# A minibinder against a lipocalin-like domain

A proline in one loop of the target, a lipocalin-like domain-containing protein, offered its ring as a resting place for the binder's tyrosines and terminal arginine. The binder was a three-helix miniprotein of 91 residues.

Target sequence: MKTYYLASFLLLTLAACNNQSKEVTETPKAATTLDGTWHLISSKSIQKGDTTVTTPPKDQEMFKMFNATNFAFFTHDLVHGKTAKPYYSSGAGTYTLNGDDYTEHLAYCDARDWENRDFKFKLTVTNDTLVQKGIEKIDSLKVDHEIIETYVKVK

Starting binder: DLERIQALYEQSREQLEDYLALYDDDNAKQLKRIFPKMEEALEEVEELDEQVREARRNNSPELEELEEQLEEAEDEFMTQFNRHFFIIIRR

This is the structural model for those sequences.
């Protein structure tokens, strides 16, 4: 009866387009609630078939924050700049989310050549985990990769 | 051009030094694997840039082929630079 727990909620009113996948893929209430702070767990880059994976170092963290219309992200050390090479990075802008179709306009970034660009991602939230996945391409910078970022909600 | 690629290499070298001063993690291992490939690609760009400059001075029939090889070497450098930079910025 594993199918039951989905099937008993799969009452089939518009079953012509329905499998449960339409209702499952459209869990918009959860996905439209981005508000808050999200802690980066890992990032993955795929370039020409090569995968590179990174995680925050043990004394560094990155957050991504959302309100209804804006996003911001920050990366900083956890030692209050008490290191020979303190690290701090940020970016911010506006976003839209329609289902899992996420578009951000990066209006502000410490990497100035990235400013005023739009990036389109699939963004999914399952419980307290956010996955952001898509293509970043900037021909003038020879940037062309798929990026996958995984976050956990702080609040 | 060559000056830009050399500047990106120097940036990467400084960023690698800064990272390794603080960390010896999986990121550090990846950076140490990538950086020599970037260095090798830079050496190839520098060699081909000189060959292209000489071929232009001499109106050499090999000029077009050398220019194509230079572009390929520059693309390889940028590939390694972008992998390295991804770890530095997106950690």
């Amino acid at each position: 009866m594993k199918t039951y727990y989905l099937a008993s909620f799969l009452l089939l009113t518009l079953a012509a387009c329905n499998n449960q996948s339409k209702e499952v893929t459209e869990t918009p209430k959860a996905a439209t609630t981005l508000d808050g702070t999200w802690h980066l767990i890992s990032s993955k880059s795929i370039q020409k078939g090569d995968t590179t994976v990174t995680t925050p170092p043990k004394d560094q963290e990155m957050f991504k924050m959302f309100n209804a219309t804006n996003f911001a992200f920050f990366t900083h050390d956890l030692v209050h700049g008490k290191t020979a090479k303190p690290y701090y990075s940020s970016g911010a802008g506006t976003y839209t989310l329609n289902g899992d179709d996420y578009t951000e306009h990066l209006a502000y970034c410490d990497a100035r050549d990235w400013e005023n660009r739009d990036f389109k991602f699939k963004l999914t939230v399952t419980n307290d985990t956010l996955v952001q996945k898509g293509i970043e391409k900037i021909d003038s910078l020879k940037v062309d990769h798929e990026i996958i970022e995984t976050y956990v909600k702080v609040k | 051009d060559l000056e830009r690629i050399q500047a990106l290499y120097e940036q990467s070298r400084e960023q690698l030094e800064d990272y390794l001063a603080l960390y010896d993690d999986d990121n550090a291992k990846q950076l140490k694997r990538i950086f020599p490939k970037m260095e090798e690609a830079l050496e190839e760009v520098e060699e081909l840039d000189e060959q292209v400059r000489e071929a232009r001075r001499n109106n050499s029939p090999e000029l077009e082929e050398l220019e194509e090889q230079l572009e390929e070497a520059e693309d390889e450098f940028m590939t390694q630079f972008n992998r390295h930079f991804f770890i530095i910025i997106r950690r």

Every structure and binding change here was computed, with outcomes reflecting how favorably each predicted interface was rated. Each variant was built on the best design so far.

## Along the target's loops

The first variant, p.Leu22Val/p.Ile88Val, shortened two binder side chains: Leu22 had grazed target Thr83 and Lys85, and Ile88 had brushed target Tyr87. One would expect it to bind about as tightly as the starting design, which was retained. The valines still skimmed target Thr83 and Tyr87, although binder Arg91 stopped packing against target Gln60. Such glancing contacts probably contributed little.

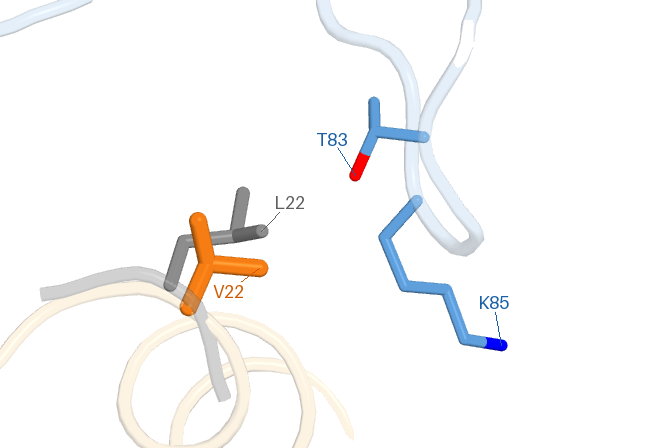
Binder p.Leu22Val beside target Thr83 and Lys85, with the old side chain gray, the new one orange and target residues blue. Only one of the repeated predictions is pictured each time, with dashes for its possible hydrogen bonds; the text counts only contacts that most of the models share.

In p.Asp25Glu/p.Arg91Pro, the original aspartate had only grazed target Pro57, whereas the arginine had lain against target Pro57, Gln60 and Tyr87 and hydrogen-bonded to Gln60. The change sharply decreased predicted affinity and was discarded. No reliable bound arrangement emerged. Proline lacks arginine's reach and hydrogen-bond donors, a plausible cause, though neither mutation was tested alone.

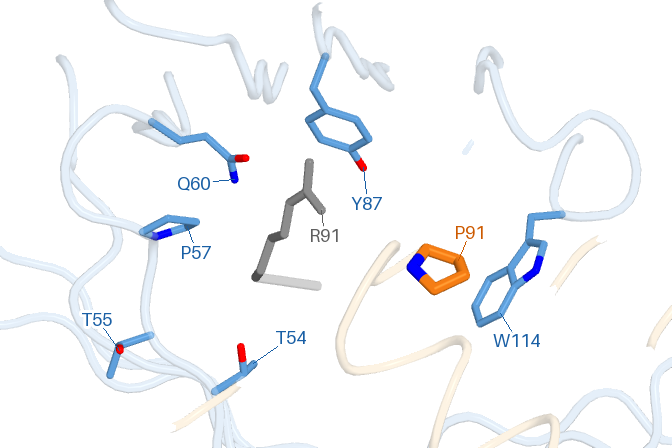
Binder p.Arg91Pro, laid onto the earlier design's pose, near target Pro57, Gln60 and Tyr87.

## The target's strands and their borders

Next came p.Asn82Asp/p.Phe86Asn, in the binder's third helix. Asn82 had hydrogen-bonded to the backbone of target Lys142, and Phe86 had nestled among target strand residues Ser43, Lys44, Ser45, Thr52, Thr54, His145 and Ile147. In silico, the pair greatly lowered affinity and was dropped. The binder could not be placed with confidence, perhaps because a small amide could not cover the surface that the ring had buried.

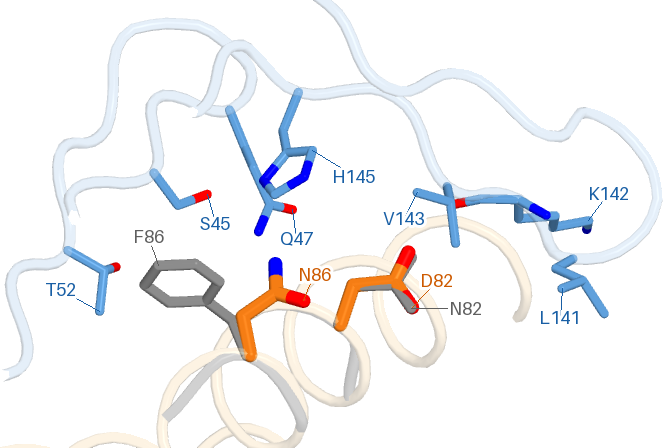
Binder p.Asn82Asp/p.Phe86Asn, laid onto the earlier design's pose, near target Ser45, Thr52, Lys142 and His145.

The variant p.Asn82Asp/p.Phe86Trp altered the same backbone bond and strand contact, this time with a larger ring. It was expected to bind far more weakly than the starting design and was set aside. Its placement was again uncertain. Tryptophan may have been too bulky, but both variants also carried aspartate, whose charged side chain cannot donate a hydrogen bond to a backbone carbonyl.

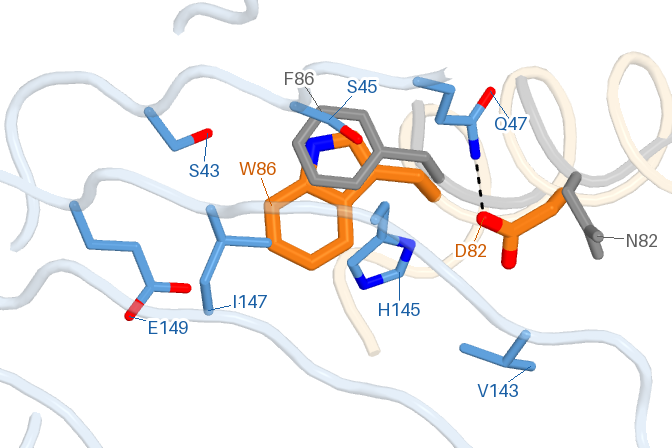
Binder p.Asn82Asp/p.Phe86Trp with target Ser43, Ser45, His145 and Ile147.

With p.Tyr19Val/p.Asn27Gln, the binder exchanged a tyrosine resting on target Pro57 and an asparagine hydrogen-bonded to target Thr54 and the Thr55 backbone. Modelled affinity fell steeply, so neither mutation was kept. No dependable pose was found. Valine may have fallen short of the proline, or glutamine's extra methylene may have misplaced its amide.

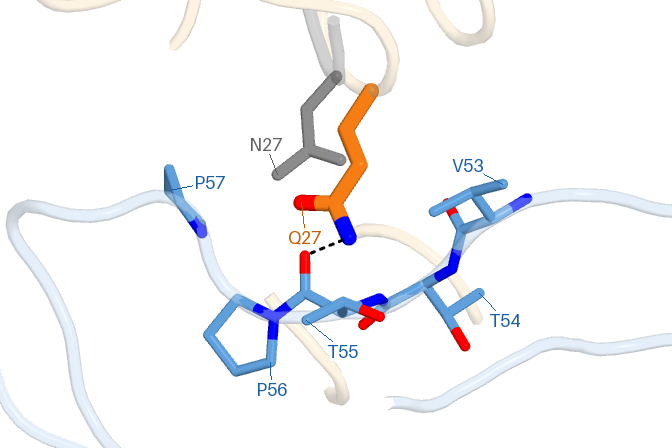
Binder p.Asn27Gln beside target Thr54, Thr55 and Pro57.

Before p.Arg4Ile/p.Asn82Gln, binder Arg4 had just reached target Leu141, while binder Asn82 held the backbone of target Lys142. In silico, affinity was essentially unaltered, and the starting design stayed. The isoleucine made no lasting contact, but the glutamine bonded to the backbones of both target residues. A longer amide apparently could do the same job here.

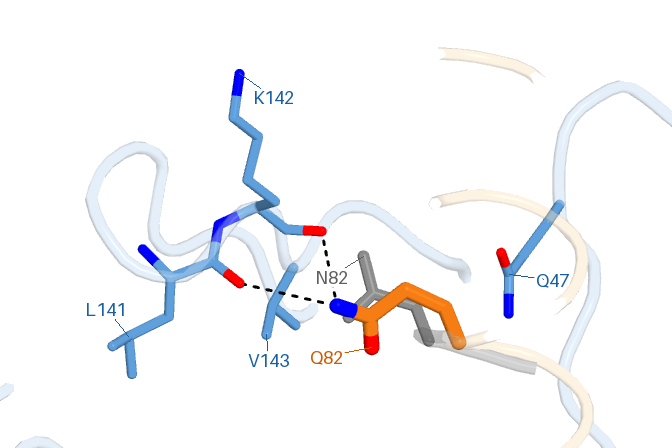
Binder p.Asn82Gln beside target Leu141, Lys142 and Val143.

## Around the binder's C-terminus

The variant p.Asn82Ser/p.Arg91Lys replaced that same asparagine and the arginine lying across target Pro57, Gln60 and Tyr87. One would expect weaker binding than for the best design so far, and it was not adopted. The serine bonded to the backbone of target Leu141, and other contacts formed nearby, but the lysine kept only the packing against target Pro57. Positive charge alone may not have replaced arginine's flat, hydrogen-bonding head, although serine could have shared the blame.

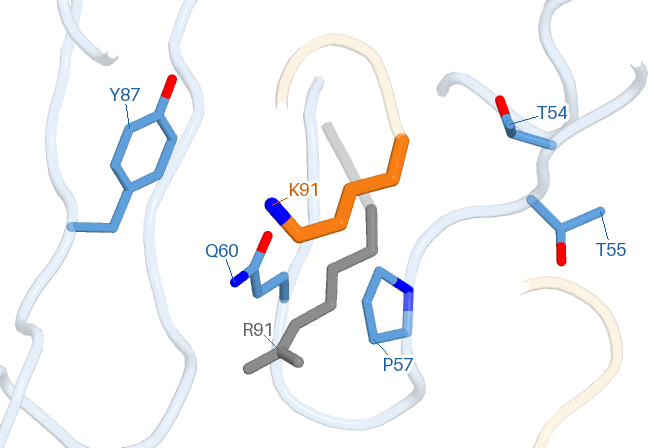
Binder p.Arg91Lys with target Pro57, Gln60 and Tyr87.

In p.Ile87Val/p.Arg90His, the isoleucine had leaned on target Thr52, while the arginine had formed salt bridges with target Glu136 and Glu149 and bonded through its backbone to target Ser43. The change left predicted affinity about level and was not carried forward. The valine settled against target Thr54. The histidine met target Pro56 and Pro57 and bonded to Gln60, as binder Arg91 lost its own Gln60 bond and Tyr87 packing. The new contacts may have offset the lost ones.

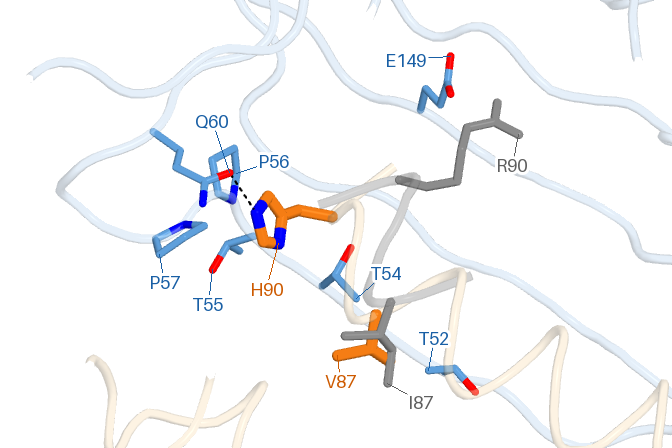
Binder p.Ile87Val/p.Arg90His with target Thr52, Thr54, Pro57, Gln60 and Glu149.

The pair p.Ile89Leu/p.Arg91Thr changed an isoleucine lightly touching target Tyr87 and the arginine spanning target Pro57, Gln60 and Tyr87. In silico, it lowered affinity and was rejected. With no trustworthy pose, the cause remained unclear, though threonine's short reach was a candidate.

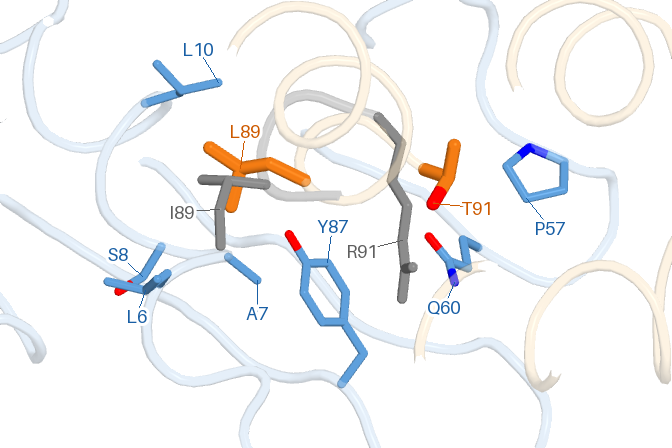
Binder p.Ile89Leu/p.Arg91Thr with target Ser8, Pro57, Gln60 and Tyr87.

## Along the binder's third helix

In p.Thr79His/p.His84Phe, binder Thr79 had hydrogen-bonded to target Lys48, and binder His84 had no consistent partner. This variant was expected to bind more tightly and became the best design so far. The new histidine lay against target Gln47, Lys48 and Asp50 and bonded to Asp50, which also gained a salt bridge from binder Arg83. Binder Arg91 slipped off target Tyr87. Since the phenylalanine found no stable contact, fuller engagement around Asp50 seemed the likelier explanation, but the mutations were not separated.

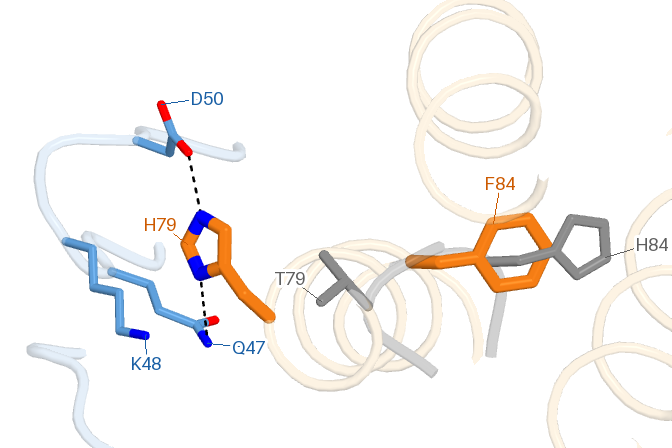
Binder p.Thr79His/p.His84Phe with target Gln47, Lys48 and Asp50.

On that background, p.Tyr23Phe/p.Arg91His altered two binder residues resting on target Pro57, the arginine also bonding to target Gln60 through side chain and backbone. The change greatly decreased computed affinity and was abandoned. The complex had no convincing pose. Histidine may have been too short to stand in for arginine, though the missing tyrosine hydroxyl could also have mattered.

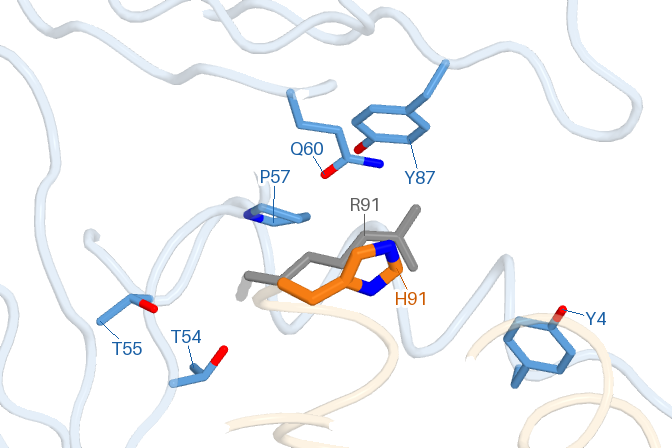
Binder p.Arg91His near target Pro57, Gln60 and Tyr87.

The variant p.Gln15Met/p.Asp75Arg replaced a glutamine without a regular target partner and reversed the charge of an aspartate paired with target Lys142. In silico, affinity hardly moved, and the variant was not kept. The new arginine merely brushed target Lys48, while binder Arg83 traded its salt bridge for a hydrogen bond to target Thr52. Either these ion pairs were worth little, or added packing by binder Tyr19 and Arg91 compensated.

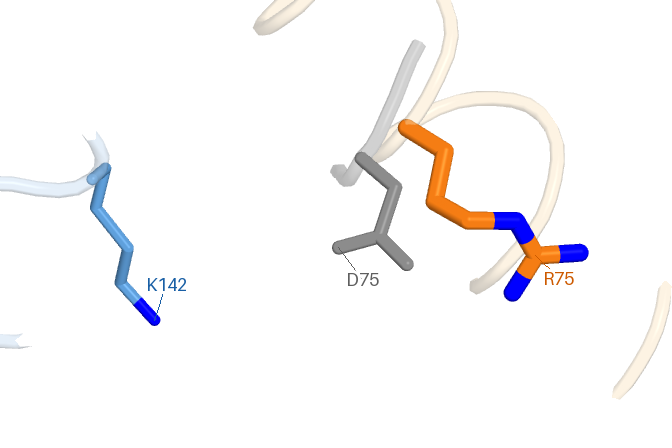
Binder p.Asp75Arg beside target Lys142.

Before p.Pro36Ala/p.Ile89Phe, binder Pro36 had made no persistent target contact. Binder Ile89 had by now come to rest on target Ser8 and Leu12, with its backbone bonded to target Tyr87. One would expect tighter binding from this variant, which became the best design so far. The phenylalanine settled on target Cys109 and Ala111, and binder Tyr19 and Leu22 gained packing against target Pro57 and Lys85, respectively. The ring plausibly suited that small nonpolar patch, although removing proline may also have steadied the second helix.

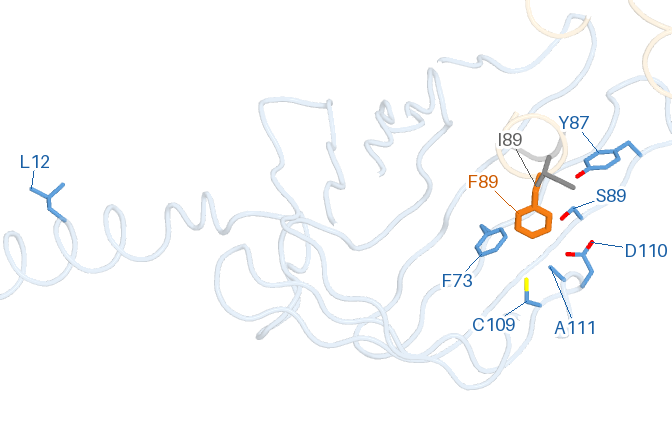
Binder p.Ile89Phe with target Leu12, Tyr87, Cys109 and Ala111.

## Across the strands and neighboring loops

In p.Asp25Ser/p.Gln30Ile, the aspartate had skimmed target Pro57 and the glutamine had bonded to the backbone of target Val53. The change cut predicted affinity severely and was discarded. The binder shifted: serine pressed against Pro57, isoleucine only grazed target Thr52 through Thr54, and packing against target Lys85 was lost despite new contacts elsewhere. Isoleucine's side chain cannot hydrogen-bond, so a link that positioned the binder may have gone.

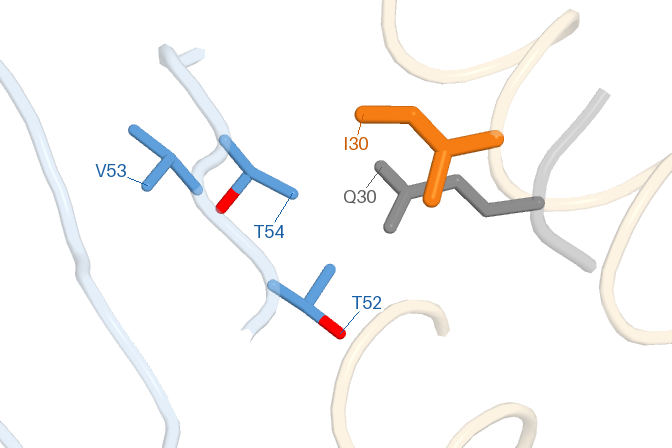
Binder p.Gln30Ile beside target Thr52, Val53 and Thr54.

The pair p.Tyr23Trp/p.Phe86Ser replaced the tyrosine that touched target Pro57 and bonded to the Lys58 backbone, along with the ring seated on the target's strands. In silico, affinity dropped steeply, and neither mutation was retained. In a displaced pose, tryptophan met target Asp59, serine scarcely reached target Thr54, and binder Asn27 lost its bond to that threonine. Leaving the strand surface uncovered was a likely cost, though the bulkier loop residue may have contributed.

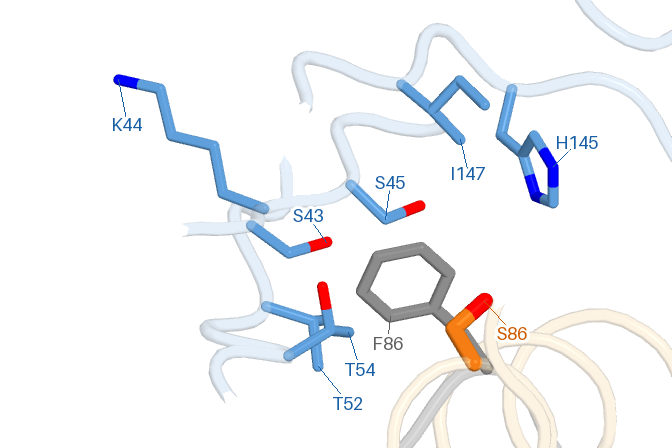
Binder p.Phe86Ser with target Ser43, Thr54, His145 and Ile147.

With p.Arg83Asn/p.Arg91Trp, the binder exchanged one arginine paired with target Asp50 and another contacting target Pro57, Gln60 and Tyr87. The variant was expected to bind far more weakly and was dropped. The asparagine bonded to target Gln47 and Asp50, and the tryptophan packed broadly, including against target Leu40, Pro57 and Thr75. However, the binder moved, separating its Asp18 from target Lys85 and its Tyr19 from target Pro57. Local gains apparently came at the expense of the overall fit.

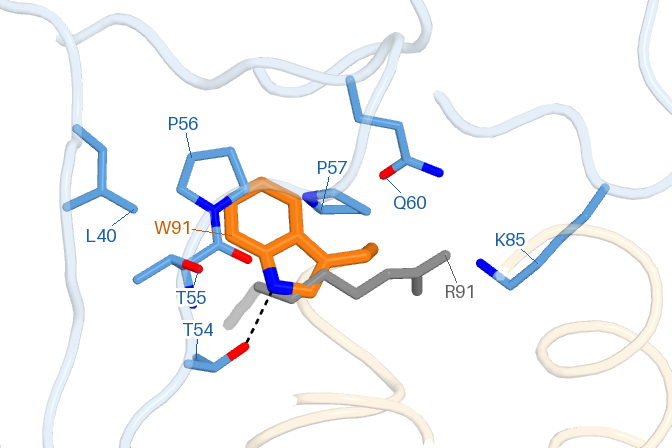
Binder p.Arg91Trp, with the old binder laid onto the new pose, near target Leu40, Pro57 and Gln60.

In p.Gln6Arg/p.Phe89Val, the glutamine had no settled target contact, and the phenylalanine had covered target Cys109 and Ala111. The change decreased modelled affinity and was not kept. Valine only brushed target Tyr87, while binder Phe85 lost its packing against target Trp114. This supported the idea that binder position 89 benefited from a ring large enough to reach the nonpolar patch.

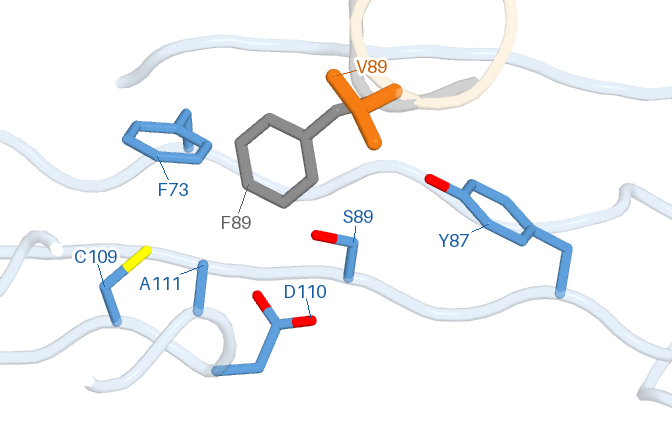
Binder p.Phe89Val with target Tyr87, Cys109 and Ala111.

## The whole interface

The best design overall carried p.Pro36Ala/p.Thr79His/p.His84Phe/p.Ile89Phe and was predicted to bind far more tightly than the starting design.

Final binder: DLERIQALYEQSREQLEDYLALYDDDNAKQLKRIFAKMEEALEEVEELDEQVREARRNNSPELEELEEQLEEAEDEFMHQFNRFFFIIFRR

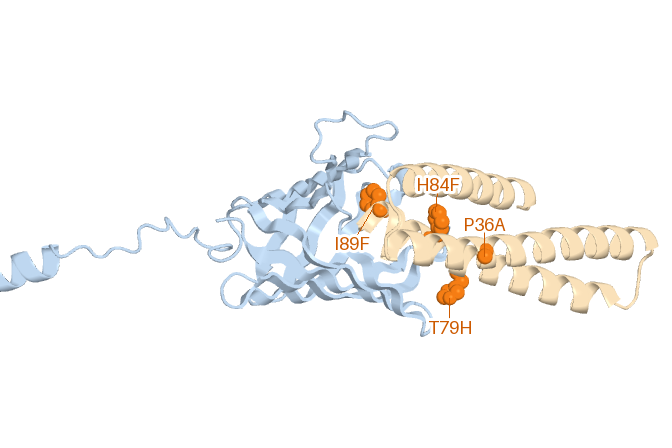
The final complex, with the target pale blue, the binder pale orange and side chains that differ from the start as orange spheres.

The predictions favored a third helix presenting phenylalanine at position 86 to the target's strands and another at 89 to target Cys109 and Ala111. They also favored histidine at binder position 79 beside target Asp50, a neutral amide at binder position 82 facing the backbone of target Leu141 and Lys142, and a terminal arginine against target Pro57 and Gln60. Alongside, binder Tyr19 and Tyr23 rested on that proline, while binder Asn27 and Gln30 supplied hydrogen bonds to the target strand from Val53 to Thr55.

Changes to glancing contacts at binder positions 22 and 88 were tolerated, as were replacements of the salt-bridging residues at 75 and 90. The predictions disfavored every variant that replaced binder Phe86 or Arg91, whether with something smaller or larger, and those that altered the proline-facing tyrosines or strand-binding amides. Because mutations always came in pairs, these preferences remained inferences about individual positions. Extra contacts at one residue were no guarantee of better predicted binding when the rest of the binder was pulled out of place.